The starting design is a 122-residue nanobody with no reliably predicted position on its target, a DUF4911 domain-containing protein from Desulfobulbaceae. The structures and the effects of every change are computed, with outcomes read from a score for the predicted interface, and nothing is measured.

Target: MTNHALVEWYLCIRPEKISWLRFILEGYDGLALLSTVSAPTGLVRMQTLECRFMETMRLLEALAGDLSPYRREA

Starting nanobody: EVQLQASGGGFVQPGGSLRLSCAASGAIGSPITRGWFRQAPGKEREFVSAILSGSLDIHYYADSVKGRFTISRDNSKNTVYLQMNSLRAEDTATYYCAWVRFAGPKIIADYWGQGTQVTVSS

Here is the predicted structure of the unmutated complex.
């Protein structure tokens, strides 16, 4: 079933929040897998089941204030 | 309706760089959701890269451009950029900017504007 396939995508977050986000995702029963692509730049790879993709997106939106590097450039 | 203007194409030698711009006119109240697609002569249009912005920026890249192309945005100008480095002949195509959204886990284009030609030739 295609709904059990993994979707792969990328997220750029504050580098110091990488381990925090990984810990949160682990607490959500493995909702998403996080792999660090570049620790200094905060680039991470996300892998989520297709059927849980929207749930993962809602969680990330709820955490965006803590994760986003975009606001740092003000 | 909202119009998308792609620009920045041109002729460049292999290994060179170009920056494409995708400007939108219209309301700015929505998150910036833009993508780039390209079509080489005799080939199907293919996904290149997308930025889906809301409270957090999410970036997608086709495998063929990862590490060479970078997508970014400028909210003050309602503009999305595609920085293309280490260009190769196979990057030669018409590049289209589009409004994009998630359709489940896939990124699809809802609307797009005129393309801009990128030619990489020695």
């Amino acid at each position: 079933m295609t709904n059990h396939a993994l979707v792969e995508w990328y997220l750029c977050i504050r580098p110091e929040k990488i381990s925090w986000l990984r810990f949160i995702l682990e607490g959500y029963d493995g909702l998403a897998l996080l792999s660090t692509v570049s620790a200094p730049t905060g680039l991470v790879r996300m892998q989520t089941l297709e059927c849980r993709f929207m749930e993962t997106m809602r969680l990330l939106e709820a955490l965006a204030g803590d994760l986003s590097p975009y606001r740092r450039e003000a | 309706e909202v119009q998308l203007q792609a620009s920045g194409g041109g002729f460049v030698q292999p290994g060179g760089s170009l920056r494409l711009s995708c400007a939108a006119s219209g309301a700015i109240g929505s998150p910036i959701t833009r993508g780039w697609f390209r079509q080489a002569p005799g080939k199907e249009r293919e996904f290149v890269s997308a930025i889906l912005s809301g409270s957090l920026d999410i970036h997608y890249y086709a495998d063929s451009v990862k590490g060479r192309f970078t997508i970014s945005r400028d909210n003050s100008k309602n503009t999305v950029y595609l920085q293309m480095n280490s260009l190769r002949a196979e990057d030669t195509a018409t590049y289209y900017c589009a409004w994009v959204r998630f359709a489940g886990p896939k990124i699809i284009a809802d609307y797009w504007g005129q393309g801009t030609q990128v030619t990489v030739s020695s």

Residues are numbered sequentially along each chain, without an antibody numbering scheme. Every change is in the nanobody, and each mutant is compared with the reference, the best design up to that point.

What happens when L56S replaces a leucine in CDR2 with serine? The mutant is inferior by the score. Neither version settles into a dependable pose, so there are no contacts to explain the difference. The starting design remains the reference.

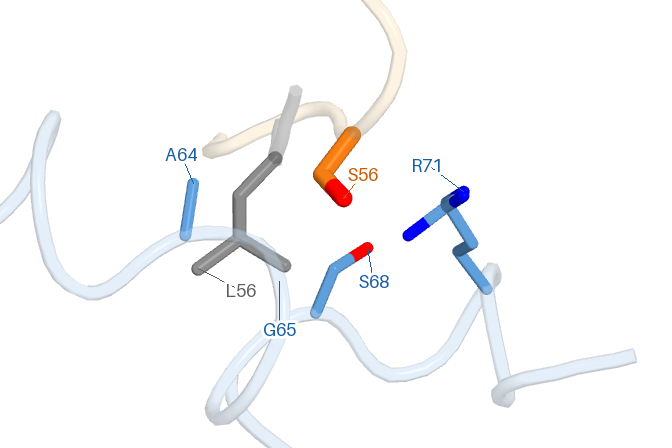
L56S near target A64, G65 and S68, with the old binder laid onto the new pose, the old side chain gray, the new one orange and target residues blue. The close-ups each come from a single predicted structure, whose polar contacts are dashed; the text goes by what most predictions agree on, which may be fewer bonds.

How does H59F, also in CDR2, fare? It is predicted to be helpful. The histidine version has no settled placement, whereas F59 forms a backbone-to-backbone hydrogen bond with Y10, on a target strand, and rests against the target's Y10 and C12. Phenylalanine is less polar than histidine and plausibly suits this surface better, helping the backbones pair. This mutant becomes the reference.

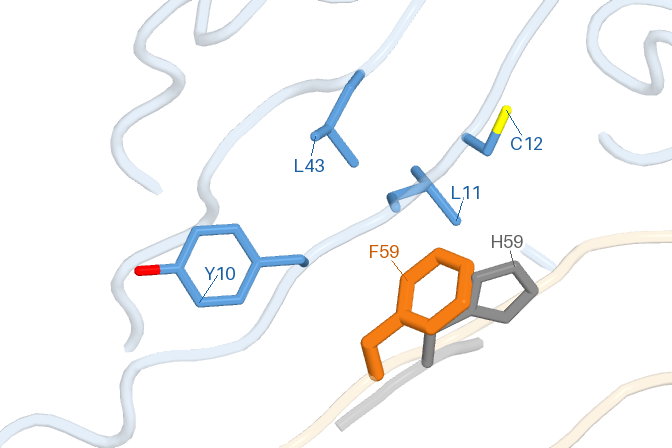
H59F with target Y10, L11, C12 and L43.

What if the CDR2 changes L56S and F59K are made together? The pair is predicted to be very harmful. In the reference, L56 nestles among the target's L11, L60, A64, L67 and S68, while F59 lies along the strand. With a small polar serine and a charged lysine, no reliable pose remains. Losing two hydrophobic anchors is a likely cause, though their shares cannot be separated. Both changes are dropped.

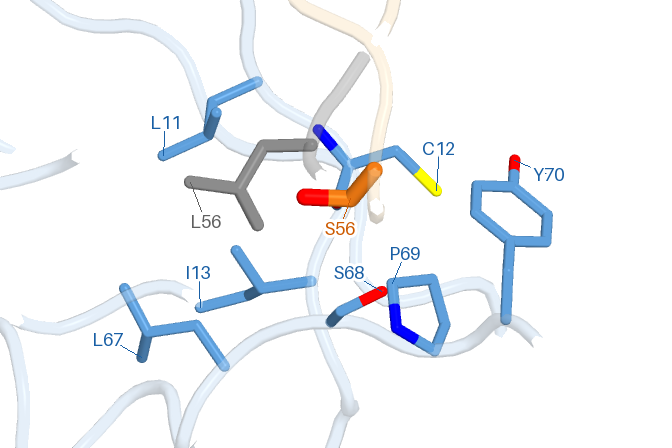
L56S near target L11, L67 and S68, with the mutant laid onto the earlier design's pose.

How does F59W in CDR2 do alongside P105V in CDR3? This mutant is inferior by the score. W59 keeps the backbone bond and the contacts of F59, and adds the target's L11 and L43. V105 touches the target's E50 and F53, as the proline does, and also reaches V7. The added contacts do not explain the decline, and either change could be responsible. The reference stands.

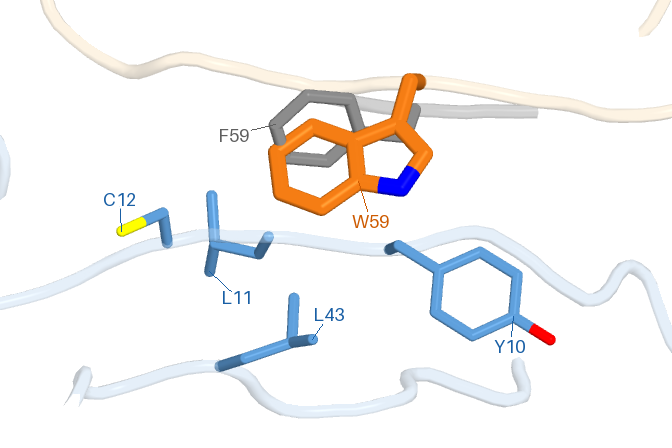
F59W with target Y10, L11, C12 and L43.

Can glutamine take over from leucine, as in L56Q? The change is predicted to be strongly harmful and is discarded. Leucine's contacts with the target's L11 and the helical L60, A64 and L67 give way to an uncertain pose. Because this change is made alone, it shows that position 56 matters in its own right. A polar amide probably sits poorly in so hydrophobic a patch, which also fits the results with serine.

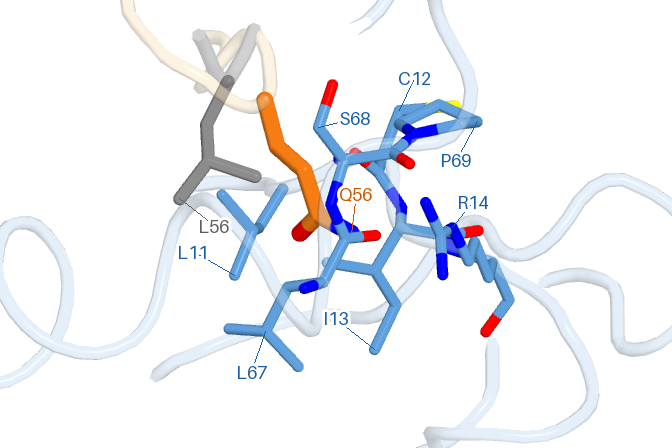
L56Q near target L11, L67 and S68, with the mutant laid onto the earlier design's pose.

What comes of removing a CDR2 charge with D57N? The result is inferior by the score. D57 makes a backbone-to-backbone hydrogen bond with the target's C12, and both touches and hydrogen-bonds to the target's Y70. N57 keeps only the backbone bond. The asparagine seems to give up Y70 without gaining anything in return, and the reference keeps its aspartate.

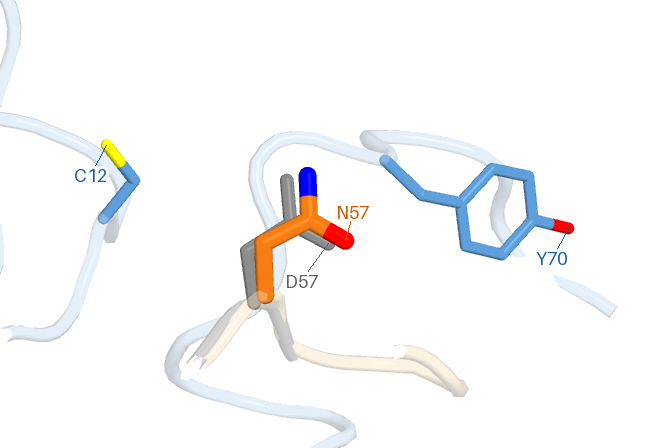
D57N with target C12 and Y70.

What do F102W and G104F do together in CDR3? They are predicted to be helpful. F102 touches F53 and M57 on a target helix, and W102 retains F53 only. G104 merely grazes the target's F53 and M54, whereas F104 lies against its V7, E50 and F53. Elsewhere, the nanobody's P105 leaves F53, and its framework residues Y60 and K66 pick up the target's E8.

Placing a ring where glycine has no side chain is an attractive explanation, but this mutant cannot assign credit to either change. Both go into the new reference.

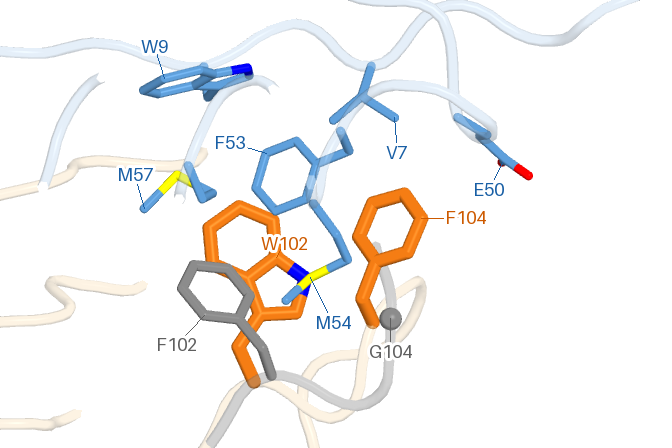
G104F and F102W with target V7, W9, E50, F53, M54 and M57.

How does CDR2 respond to D57E combined with F59P? The mutant is far inferior by the score and is set aside. With its pose now uncertain, neither the bond from D57 to the target's Y70 nor that from F59 to the target's Y10 can be traced. Proline lacks a backbone NH and restricts the chain's shape, so it could well disrupt strand pairing. The longer acid at 57 may also contribute.

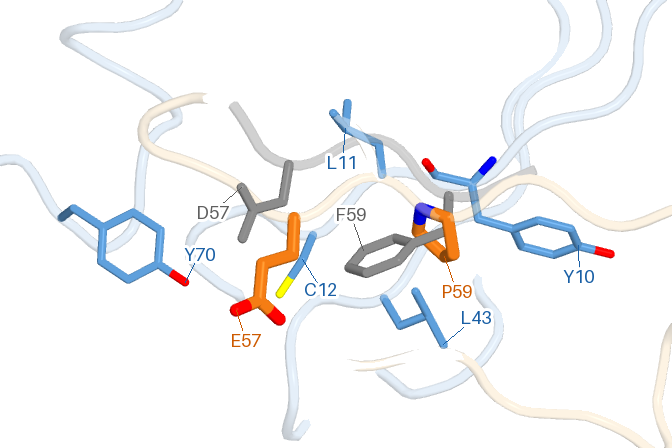
F59P and D57E near target Y10, C12 and Y70, with the mutant laid onto the earlier design's pose.

Does G29S in CDR1 make a difference? It is predicted to be harmless, with no real gain. Neither glycine nor serine has a lasting contact with the target, so the added hydroxyl apparently has nothing to act on. The reference is unchanged.

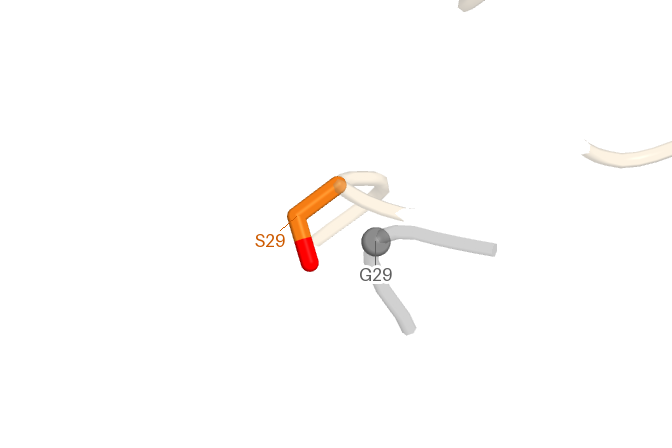
G29S, with no target residue close enough to be drawn.

What about D57I, which swaps the CDR2 acid for a branched hydrocarbon? The mutant is superior by the score. In the current reference, D57 touches and hydrogen-bonds to the target's Y70. I57 gives that up, but pairs its backbone with the target's C12 and fits against C12 and P69. Next door, the nanobody's L56 trades the target's L67 and S68 for L60 and E61.

Isoleucine favors an extended backbone and offers a nonpolar surface, which may explain the contrast with asparagine: both lose Y70, but only isoleucine finds new packing. D57I is carried forward.

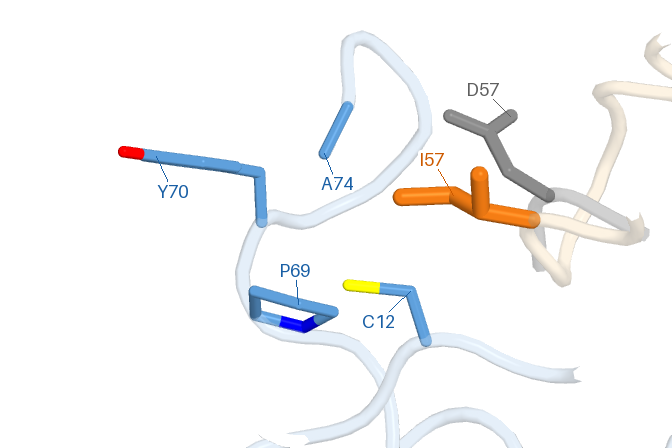
D57I with target C12, P69, Y70 and A74.

How does F59W behave on its own in this reference? It is predicted to be very harmful. Like F59, W59 bonds to the backbone of the target's Y10 and touches Y10 and L43, and it adds C12. However, the nanobody's I57 loses its packing against C12 and P69, and its L56 moves from the target's E61 to L67. The larger ring may crowd its neighbor off the strand. Both mutants containing W59 fall behind, and phenylalanine stays.

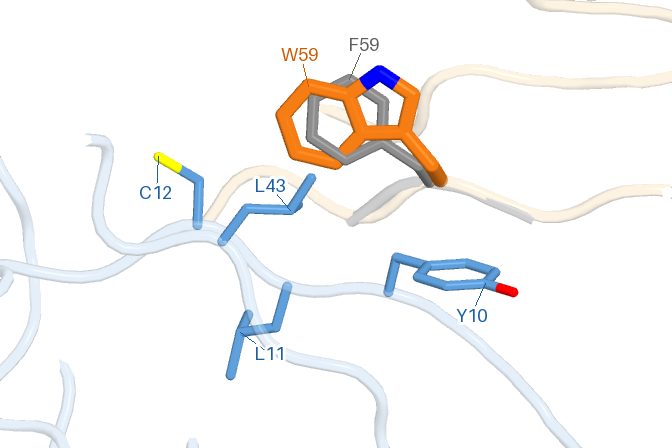
F59W with target Y10, L11, C12 and L43.

What follows when F104R puts a positive charge in CDR3? The mutant is far inferior by the score. F104 contacts the target's V7, E50 and F53, while R104 touches only M54 and forms no salt bridge with E50. The pose shifts, and the effects reach CDR2, where I57 loses its packing with the target's C12 and P69, and L56 exchanges E61 for L67. The ring at 104 appears to help hold the whole nanobody in place, and it is retained.

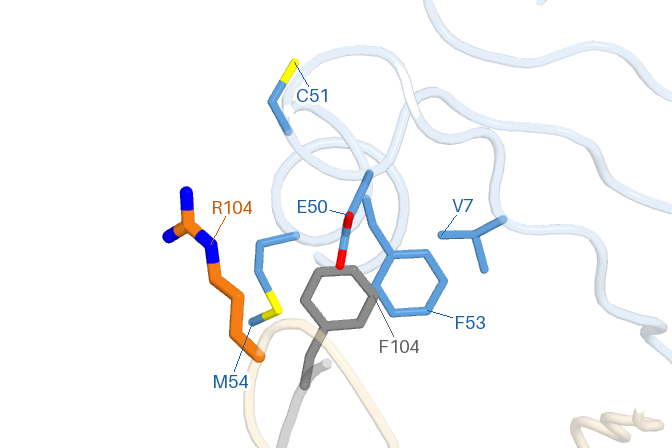
F104R with target V7, E50, C51, F53 and M54.

How do P31A in CDR1 and F104L in CDR3 fare as a pair? They are predicted to be strongly harmful. Position 31 has no consistent target contact before or after. L104 keeps the target's F53 but loses V7 and E50. Again the nanobody's I57 comes away from C12 and P69, while its L56 leaves E61 for L67 and S68.

The resemblance to F104R suggests that a hydrophobic side chain at 104 also needs the breadth of a ring, although an effect of P31A on loop shape cannot be excluded. Neither change is kept.

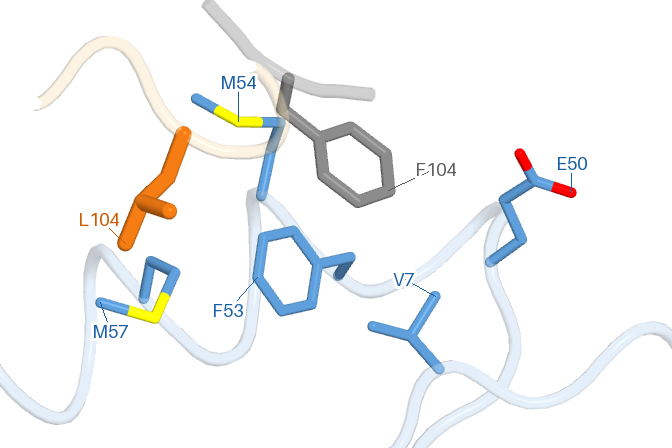
F104L with target V7, E50, F53, M54 and M57.

What is the effect of S55R in CDR2? The mutant is about level with the reference by the score. S55 only brushes the target's E61, A64 and S68. R55 hydrogen-bonds to the backbone of E61 and leans on A64, while the nanobody's L56 swaps E61 for L67. The new bond may simply be offset by that rearrangement or by the cost of fixing a flexible side chain. Serine stays.

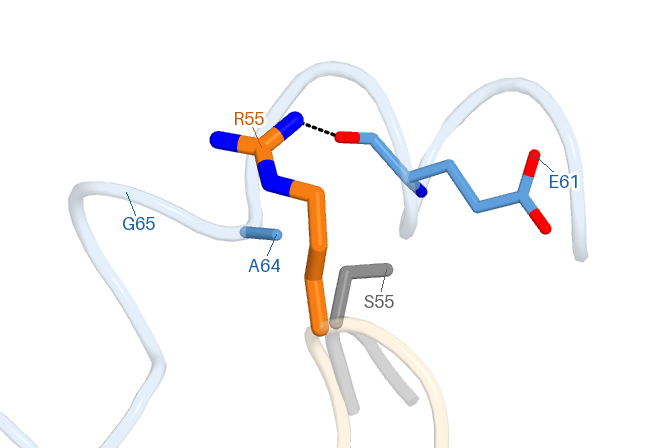
S55R with target E61, A64 and G65.

What if S55R is joined by R34I in CDR1? The combination is predicted to be harmless but no improvement, and is not adopted. Residue 34 has no persistent contact in either form. R55 again replaces serine's light touch with packing against the target's A64, now with a backbone hydrogen bond to S68, and the nanobody's L56 loses E61. The change of bonding partner suggests that arginine has no strongly preferred fit here.

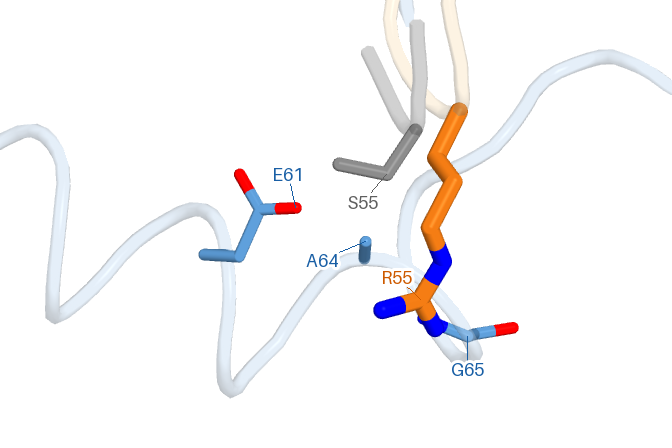
S55R with target E61, A64 and G65.

How does an added CDR2 acid, S53D, affect the design? The score is essentially unchanged. The nanobody's S53 has no regular target contact, and D53 only skims the target's Y70, probably too lightly to matter. The reference stays as it is.

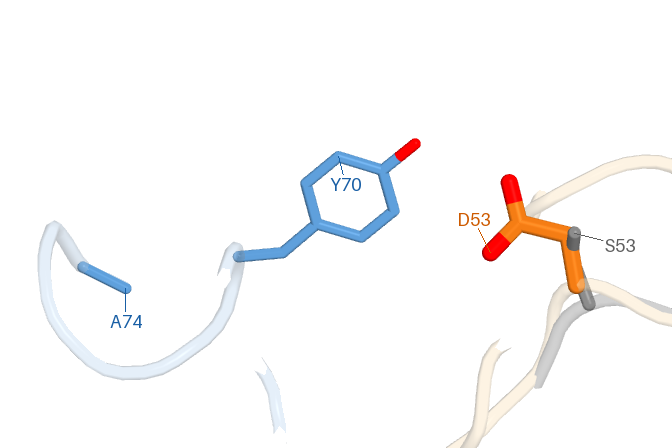
S53D with target Y70 and A74.

What does R34I do by itself? It is predicted to be harmless, again without benefit, and is left out. Neither arginine nor isoleucine steadily engages the target from this CDR1 position, consistent with the neutral result alongside S55R.

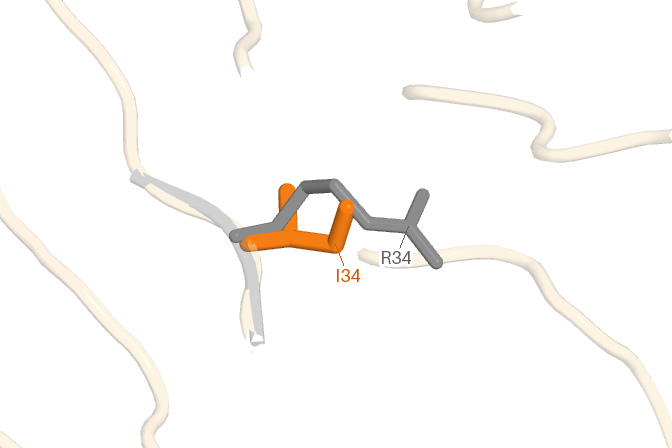
R34I, with no target residue close enough to be drawn.

The best design overall carries D57I, H59F, F102W and G104F. It is far superior to the start by the score, although its predicted interface is only moderately confident.

Final nanobody: EVQLQASGGGFVQPGGSLRLSCAASGAIGSPITRGWFRQAPGKEREFVSAILSGSLIIFYYADSVKGRFTISRDNSKNTVYLQMNSLRAEDTATYYCAWVRWAFPKIIADYWGQGTQVTVSS

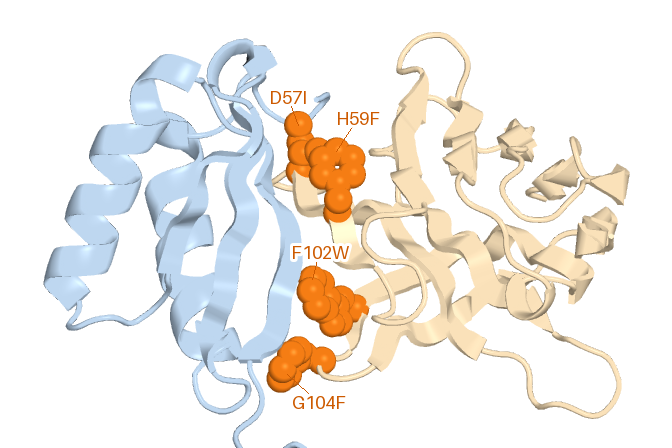
The final complex, with the target pale blue, the nanobody pale orange and the side chains that differ from the start shown as orange spheres.

For this target, the predictions favor a CDR2 that pairs its backbone with the strand at Y10 and C12 and surrounds those bonds with hydrophobic side chains. They favor leucine at 56 against the target's L11, L60, E61 and A64, isoleucine at 57 against C12 and P69, and phenylalanine at 59 against Y10 and L43. In CDR3, they favor phenylalanine at 104 against the target's V7, E50 and F53, accompanied by W102 against W9 and F53.

The modelled interface also includes the nanobody's I58 against W9 and M57, its Y60 against E8 and W9, its Y61 against Y10, and a salt bridge from its K66 to E8. These four positions, like W102, are not tested individually.

The predictions argue against polar residues at 56, asparagine at 57, tryptophan at 59 and arginine at 104. Lysine or proline at 59 and leucine at 104 also look unfavorable, though each is seen only with another change. The changes tried at 29, 34, 53 and 55 make little difference, and extra contacts offer no assured gain, especially when they disturb the fit of CDR2.